# Side-chain swaps in a nanobody against a protein kinase

The target is a non-specific serine/threonine protein kinase, or possibly one domain of it. The binder is a 116-residue nanobody.

Target sequence: MKVIKQGAEAVLKLDKNKIIKERVVKNYRIKEIDGRLRKFRTKRESNLLKKINFLNVPRVFRVDEKNMLIEMEFINGKLLKDFLKNSKNFKFDLIGKEVAKMHDNNIIHGDLTTTNIIIRNKVPYFIDFGLGFISHKIEDKAVDLYLLKQALTSSFPLLSKDVFNKILDGYKESKNYNEVIERLKKVEKRGHYKE

Starting nanobody: QVQLVESGGGLVQPRGSLRLSCAASGFWSRIEYISWYRQAPGKEREMVSTIIFFEDTTNYSDSVKGRFTISRDNAKNTVYLHMNSLKPEDTAVYYCNARVGHSSPWGQGTQVTVSS

Predicted structure:
């Protein structure tokens, strides 16, 4: 078993073709809450992943609530962030279509960034629903898109406008496209005034 | 990006009451918990009370149990701290802090002064 990522919330280990995600104690949290939050997020993430089999997401194999552990499919591909460093030839509208499908089912990713999308065989997959939740709110859908735009802009300032516009072209398939895009403009203005 | 603004502080007599407000703008649905902290002159900042959004429960420090109540109003995106039976040792700047994904923003604080 090999540790492949040690992050803010969890340790990811690769065991053959499975990912083992273990939520470990975090000293940046209030001590009295940490255990309950880790258990809550483990259960919510596993339940969410099982419900969203209509999306390109890892299959869940096993959940160990006692040890705050999820065993899931290893998506053997390139992170979008790494993909963009070396190649720009991809149908980025496919990402937008997948996000539209997710949002039309009222699923919020919660951490929709270039390190949480994997390209495998020209297909985009969403990973790490650790902050994911169910919401009908237009603002929550707009914030998901805002996070993706910020990740693109931060890492790829010259490419970000073109790539994000192609993602939005795919997002036009959302039932709520117009409302979400209008709200995204307001979310973006709020971010600018914080400078 | 959550911005937090405290209000409701002021001067109050011993055994009096105050209600502090922590108004959150942006990203309310992503808040995991909000805590009130206080800092008296020359002392370290200490936790007073926490409201845990994901399980809808509350915690209190021993120094305020039975006297303070934390609550929230989801329609107004606001957390309240109801302070009763106030004592001079409750004099401090009160801050709210939120846990939002990977960040923990702070408000600017509101002064509570209990006359001796």
């Amino acid at each position: 078993m090999k540790v492949i990522k040690q992050g803010a919330e969890a340790v990811l280990k690769l065991d053959k073709n499975k990912i083992i995600k273990e939520r470990v104690v975090k000293n940046y949290r209030i001590k009295e809450i940490d255990g309950r939050l880790r258990k809550f997020r483990t259960k919510r993430e596993s339940n969410l992943l099982k419900k969203i089999n209509f999306l390109n997401v890892p299959r869940v194999f096993r959940v160990d609530e006692k040890n705050m552990l999820i065993e899931m499919e290893f998506i053997n591909g390139k992170l979008l962030k790494d993909f963009l460093k070396n190649s720009k030839n991809f149908k980025f509208d496919l990402i937008g279509k997948e996000v539209a499908k997710m949002h039309d089912n009222n699923i919020i990713h919660g951490d929709l960034t270039t390190t949480n999308i994997i390209i495998r065989n020209k297909v985009p997959y969403f990973i790490d629903f650790g902050l994911g939740f169910i919401s009908h709110k237009i603002e929550d859908k707009a914030v998901d898109l805002y996070l993706l735009k910020q990740a693109l802009t931060s890492s790829f300032p010259l490419l970000s406008k073109d790539v994000f516009n192609k993602i939005l072209d795919g997002y036009k398939e959302s039932k709520n496209y117009n409302e979400v895009i209008e709200r995204l403009k307001k979310v973006e203005k709020r971010g600018h005034y914080k400078e | 990006q959550v911005q937090l603004v405290e209000s409701g502080g002021g001067l109050v007599q011993p055994r009096g009451s105050l209600r502090l407000s922590c108004a959150a703008s942006g990203f309310w649905s992503r808040i995991e918990y909000i805590s009130w902290y206080r800092q008296a002159p020359g002392k370290e900042r200490e936790m007073v009370s926490t409201i845990i959004f994901f399980e809808d429960t509350t915690n209190y420090s021993d120094s305020v149990k039975g006297r303070f109540t934390i609550s929230r109003d989801n329609a107004k995106n606001t957390v309240y701290l109801h302070m009763n039976s106030l004592k001079p040792e409750d004099t401090a700047v009160y801050y709210c802090n939120a846990r939002v994904g990977h960040s923990s923003p702070w408000g600017q604080g509101t002064q509570v002064t209990v006359s001796s």

The site includes a helix carrying target I33, R36, L37, F40 and R41, with Y28, R29 and I30 in a loop beside it. Another stretch runs from target F133 to D140, V143 and D144. Numbering is sequential along each chain and follows no antibody scheme.

Nothing here is measured in a lab: all structures and outcomes are computer predictions. Each candidate is made from the working design, the best so far, and compared with it. Its swaps are kept only if it improves on that design.

## S29R

What happens when arginine replaces this small CDR1 serine?

Result: Predicted affinity is essentially unchanged. Binder S29 rests on target F133 and hydrogen-bonds to K137 and D140. Arginine forms a salt bridge with D140 but sits near the like charge of K137. The pose shifts and binder H102 loses its contacts, so gains and losses may cancel.

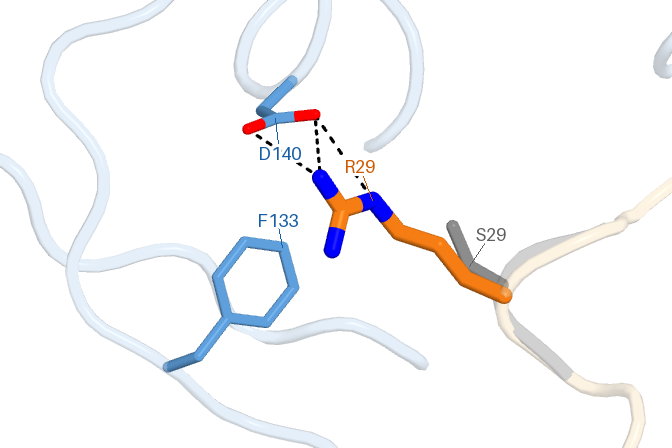
S29R near target F133 and D140, with the old binder laid onto the new pose, the old side chain gray, the new one orange and target residues blue. In every panel, a dashed line is a polar contact in that particular model; only those that persist from model to model count as bonds in the text.

## E32D

How does a shorter acid fare in CDR1?

Result: Predicted affinity increases, and E32D enters the working design. Both acids lie against target L37 and form a salt bridge with R41, so the contacts do not explain the gain. The less flexible aspartate may pay less to hold that position.

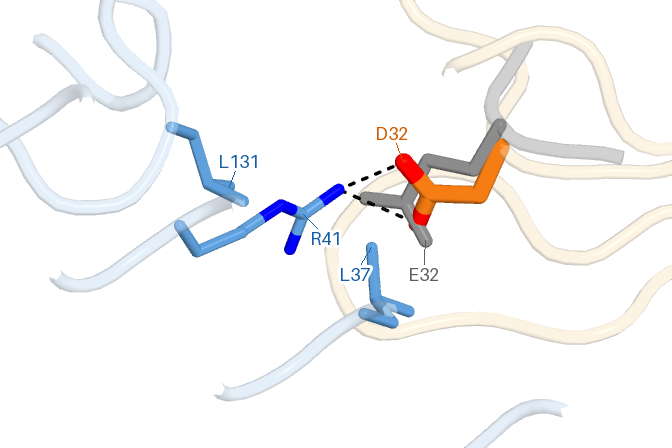
E32D with target L37, R41 and L131.

## F54Y

What does adding a hydroxyl to this CDR2 ring do?

Result: Predicted affinity decreases. Binder F54 nestles against target I33, R36, L37 and F40. Tyrosine hydrogen-bonds to the L37 backbone but gives up I33 and R36. Satisfying the hydroxyl may pull the ring out of its best fit.

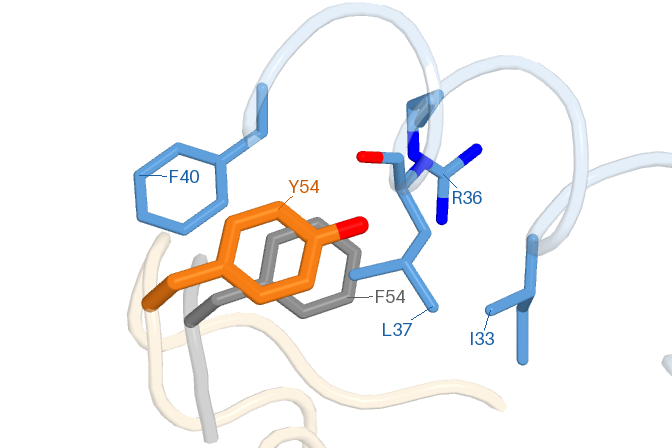
F54Y with target I33, R36, L37 and F40.

## R30H

What if histidine takes the place of this CDR1 arginine?

Result: Predicted affinity holds about steady. Binder R30 hydrogen-bonds to the backbone of target G110 and D140, leans on F133 and V143, and forms a salt bridge with D144. Histidine keeps only F133. The polar bonds may barely repay the cost of shedding water from a charged group.

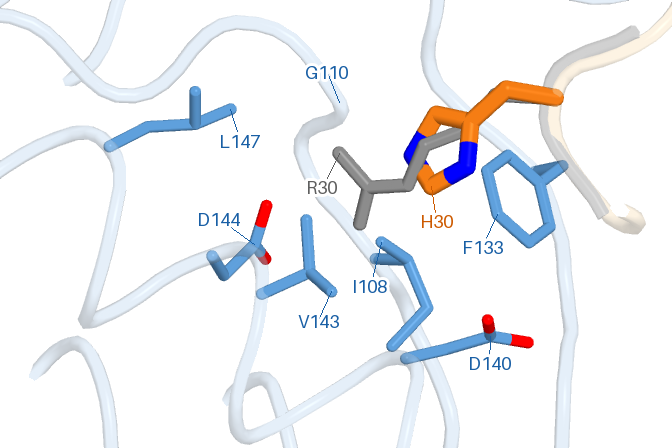
R30H amid target G110, F133, D140, V143 and D144.

## D32W + G101N

How do a bulky CDR1 ring and a CDR3 amide work together?

Result: The pair decreases predicted affinity. Binder W32 spreads over target L37, F40, R41 and R44, and N101 meets L131, which glycine only grazes. However, the salt bridge to target R41 disappears, as does binder R30's bridge to target D144. Added surface apparently fails to replace the charge pairing.

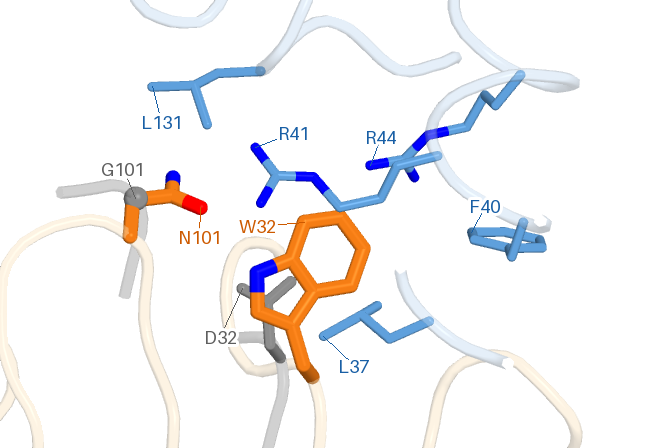
D32W + G101N with target L37, F40, R41, R44 and L131.

## G26T + F54V

What comes of placing branched side chains in CDR1 and CDR2?

Result: Predicted affinity decreases sharply, and no reliable pose emerges. Binder G26 only brushes target E139 and R190, whereas F54 covers the helix from I33 to F40. Valine may be too small for that surface, and threonine may restrict the loop, but their effects cannot be separated.

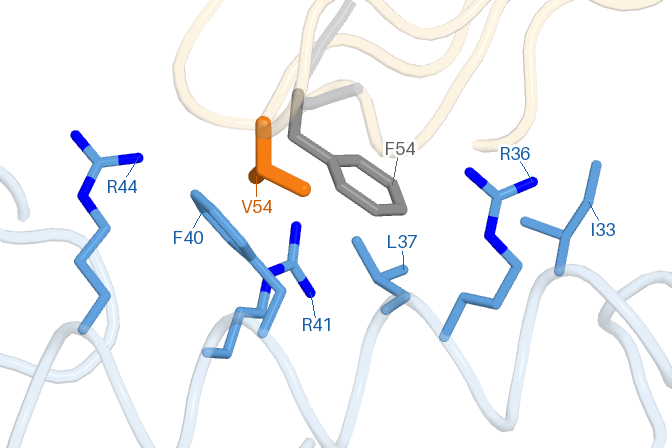
F54V near target I33, R36, L37 and F40.

## D32G + F54L

What if CDR1 loses an acid while the CDR2 ring becomes leucine?

Result: There is a large decrease in predicted affinity, with no dependable pose. Glycine cannot pair with target R41, and leucine lacks the flat face that binder F54 presents to the helix. Either loss could matter.

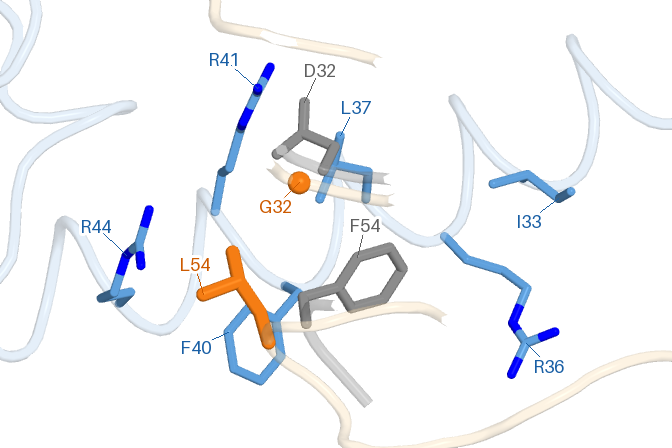
D32G + F54L near target I33, L37, F40 and R41.

## Y33R + F54Y

How does a positive charge in CDR1 combine with tyrosine in CDR2?

Result: Predicted affinity decreases greatly, and the placement becomes uncertain. Binder Y33 lies on target I30 and I33 and hydrogen-bonds to the I30 backbone. F54Y alone does less harm, suggesting that arginine adds a penalty on this nonpolar patch flanked by positive charges.

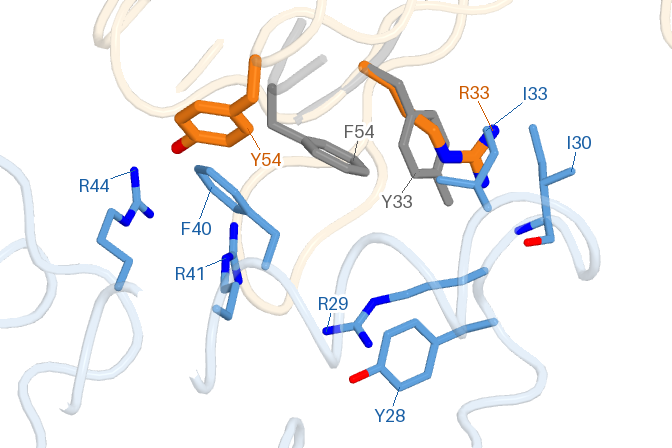
Y33R + F54Y laid onto the earlier design's pose, near target R29, I30, I33 and F40.

## Y33G + F54I

What follows when these aromatic residues become glycine and isoleucine?

Result: A steep decrease in predicted affinity follows, without a trustworthy pose. The swaps remove the binder's rings from target I30, I33 and the adjoining helix surface, probably leaving too little nonpolar contact.

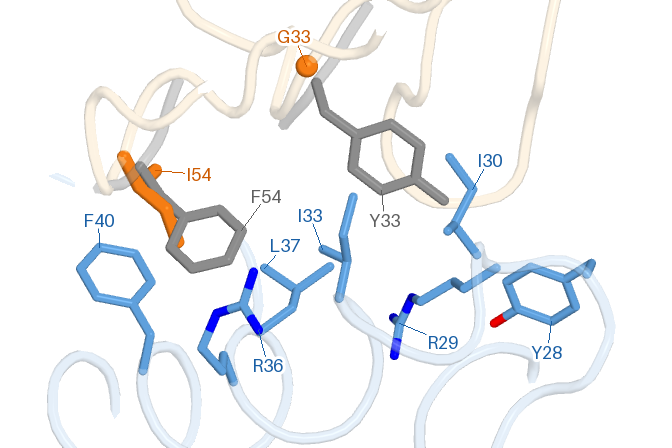
Y33G + F54I laid onto the earlier design's pose, near target I30, I33, L37 and F40.

## D32W + T50F

What do added rings in CDR1 and CDR2 bring?

Result: Predicted affinity decreases. Binder F50 settles against target I30 and I33, which threonine hardly reaches, but binder F54 loses target I33. Binder W32 touches target L37, R41 and L131 without a salt bridge. Both W32 candidates lose that bridge and fare worse, though neither isolates the swap.

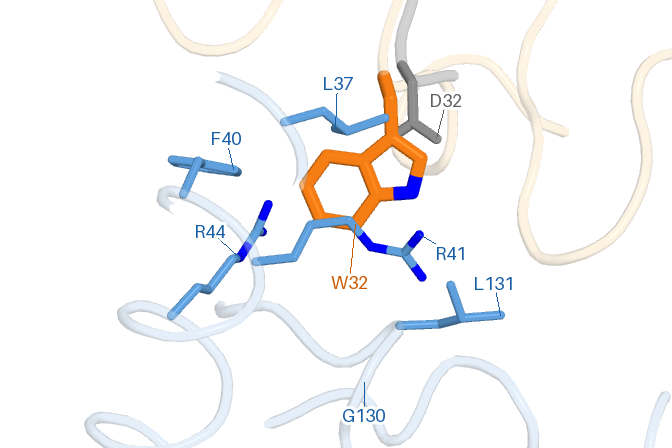
D32W with target L37, R41 and L131.

## S29R + F54I

How does arginine in CDR1 fare alongside isoleucine in CDR2?

Result: Together they decrease predicted affinity. The pose shifts, moving binder position 29 from target F133 to V143 and a salt bridge with D144. Binder I54 touches target L37, F40 and R41 but misses I33 and R36. Since S29R alone is neutral, the lost ring is the likelier cause.

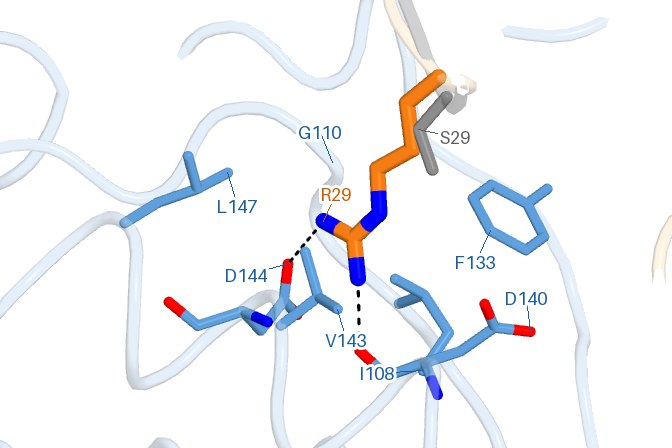
S29R near target D140, V143 and D144, with the old binder laid onto the new pose.

## D32S + Y33K

What happens when these CDR1 neighbours become serine and lysine?

Result: Predicted affinity decreases heavily, and no pose is convincing. The binder gives up the acid facing target R41 and the ring on target I30 and I33. It also becomes more positive beside an arginine-rich surface, which may add repulsion.

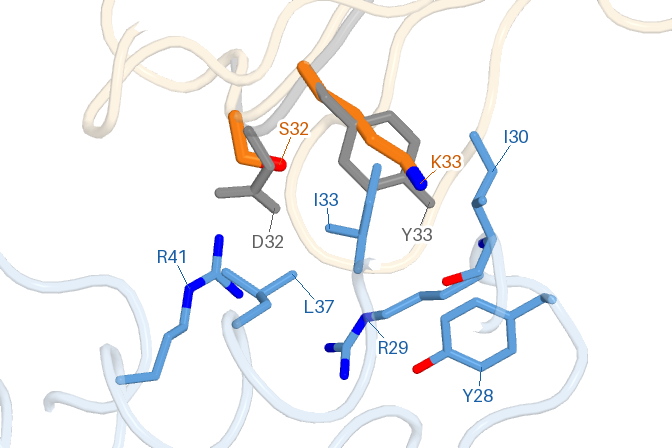
D32S + Y33K laid onto the earlier design's pose, near target I30, I33, L37 and R41.

## R30Y + R99Q

What does replacing an arginine in both CDR1 and CDR3 do?

Result: Predicted affinity increases, and both swaps join the working design. Binder Y30 loses the bridge to target D144 but lies against G110, F133, D140 and V143, still bonding to the D140 backbone. Binder R99 touches target Y28 and sits near the like charge of R29, whereas Q99 hydrogen-bonds to R29 and reaches L37.

New backbone hydrogen bonds also link binder S25 to target R190 and binder G101 to target R41. Relief of repulsion is a plausible explanation, though neither swap is tested alone.

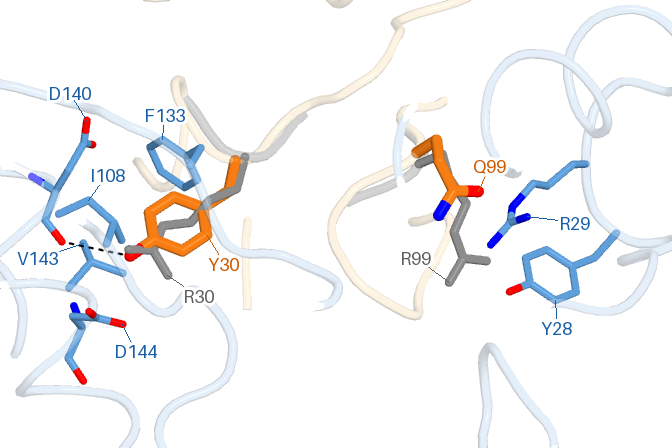
R30Y + R99Q with target Y28, R29, F133, D140 and V143.

## Y33K + F54W

How do lysine in CDR1 and a larger CDR2 ring fare?

Result: The decrease in predicted affinity is large. Binder K33 finds no lasting contact in place of tyrosine's hold on target I30 and I33. Binder W54 keeps only target L37 and F40, and binder Q99 loses its contacts, suggesting that this whole side of the interface loosens.

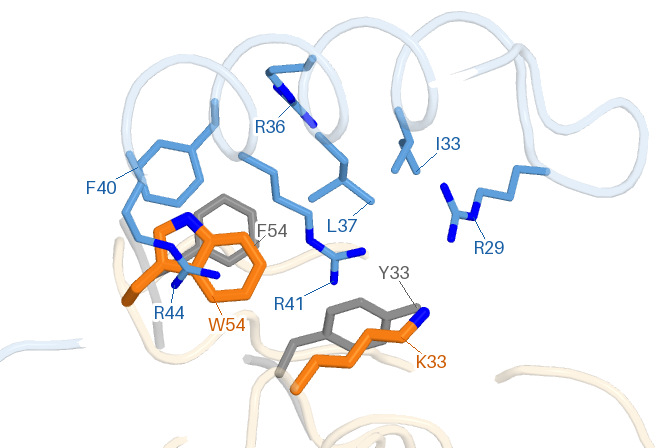
Y33K + F54W with target R29, I33, L37 and F40.

## Y33D

What does an acid do in place of this CDR1 tyrosine?

Result: Predicted affinity decreases. Binder D33 makes no stable contact, despite the target's nearby arginines. The pose shifts, and binder N59 and T57 take over target I30 and I33. They seem to be poor substitutes for the ring and its backbone hydrogen bond.

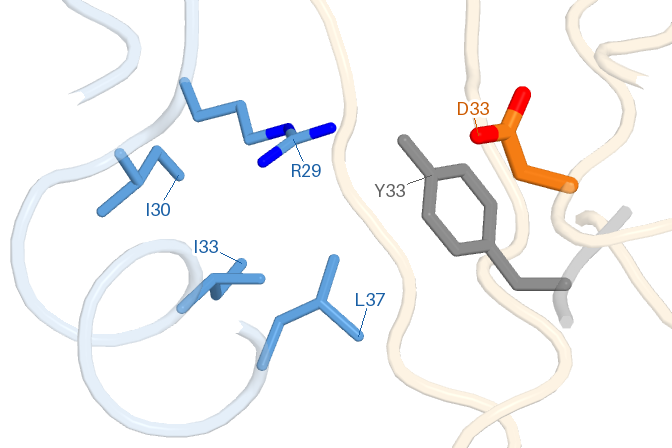
Y33D near target R29, I30, I33 and L37.

## F27Y + Y30R

What if CDR1 gains a hydroxyl at position 27 and regains arginine at 30?

Result: This candidate increases predicted affinity and becomes the working design. Binder R30 recovers its salt bridge to target D144 and its bond to the G110 backbone. Binder Y27 keeps target V143 but not phenylalanine's contact with Y146, and binder Q99 loses its hydrogen bond to target R29. The restored bridge may help, but R30H loses it at no apparent cost, so the source of the gain is unclear.

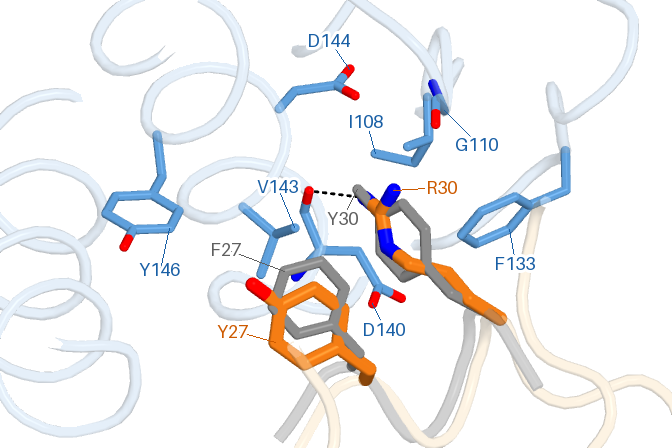
F27Y + Y30R with target G110, D140, V143, D144 and Y146.

## F54I

How does isoleucine fare on its own at this CDR2 position?

Result: Predicted affinity decreases sharply. Binder I54 retains target L37 and F40 but loses I33 and R36, and the backbone hydrogen bonds of binder S25 and G101 vanish. Being nonpolar seems insufficient here without phenylalanine's shape and reach.

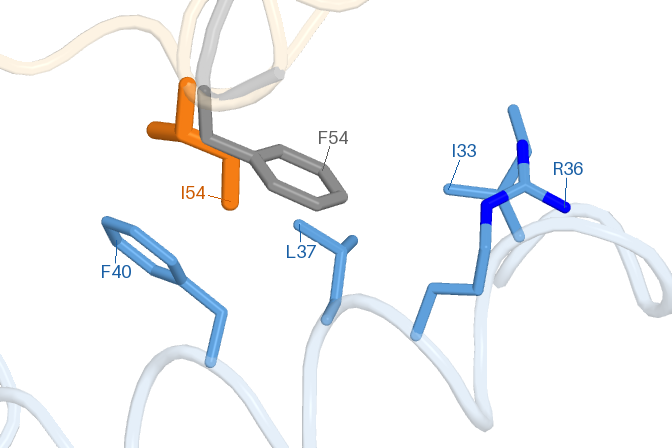
F54I with target I33, R36, L37 and F40.

## Y33E + Q99A

What comes of glutamate in CDR1 with alanine in CDR3?

Result: Predicted affinity undergoes a large decrease, leaving no credible pose. The binder loses the ring on target I30 and I33 and the glutamine against R29 and L37. The outcome fits the other position 33 replacements, though Q99A may contribute.

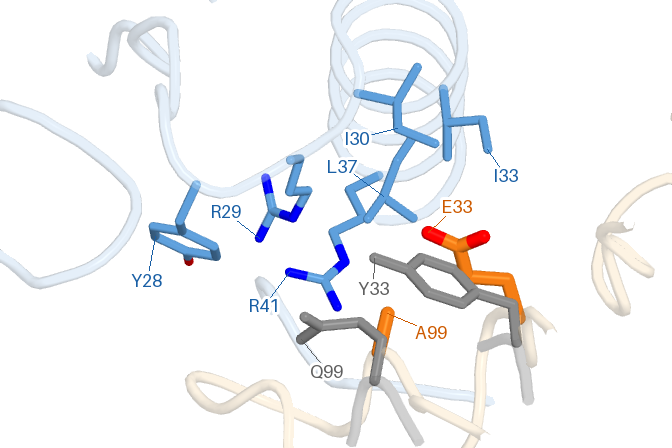
Y33E + Q99A laid onto the earlier design's pose, near target R29, I30, I33 and L37.

## The final design

The best design comes from the F27Y + Y30R candidate and differs from the start by F27Y + E32D + R99Q. Its predicted affinity is far higher than the start's, and its modelled interface is moderately confident.

Final nanobody: QVQLVESGGGLVQPRGSLRLSCAASGYWSRIDYISWYRQAPGKEREMVSTIIFFEDTTNYSDSVKGRFTISRDNAKNTVYLHMNSLKPEDTAVYYCNAQVGHSSPWGQGTQVTVSS

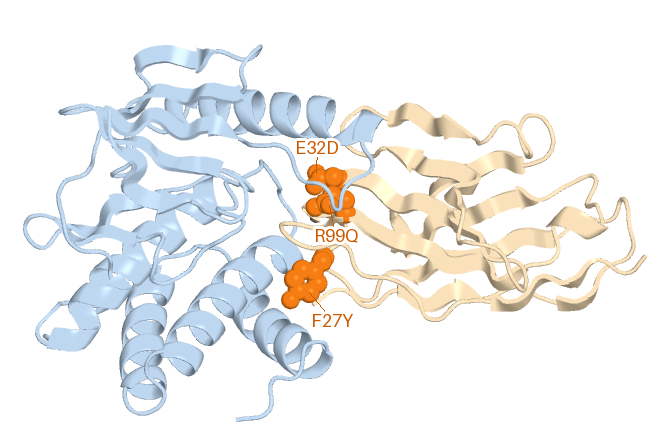
The whole final complex, with the target pale blue, the binder pale orange and side chains that differ from the start as orange spheres.

## What this target wants

The predictions favor aromatic coverage of the target's nonpolar patch: binder Y33 on target I30 and I33, and binder F54 across target I33, R36, L37 and F40. Every candidate altering either ring fares worse, even with tyrosine at 54.

Beside that patch, they favor a short acid at binder position 32 facing target R41. Neutral glutamine at binder position 99, near target R29, and tyrosine at 27, on target V143, also belong to the best design, although each arrives with another swap. Binder position 30 is more tolerant: arginine pairs with target D144, but histidine and tyrosine also appear workable.

The modelled results argue against charged or tiny side chains at binder position 33, aliphatic ones at 54, and trading the acid at 32 for bulk.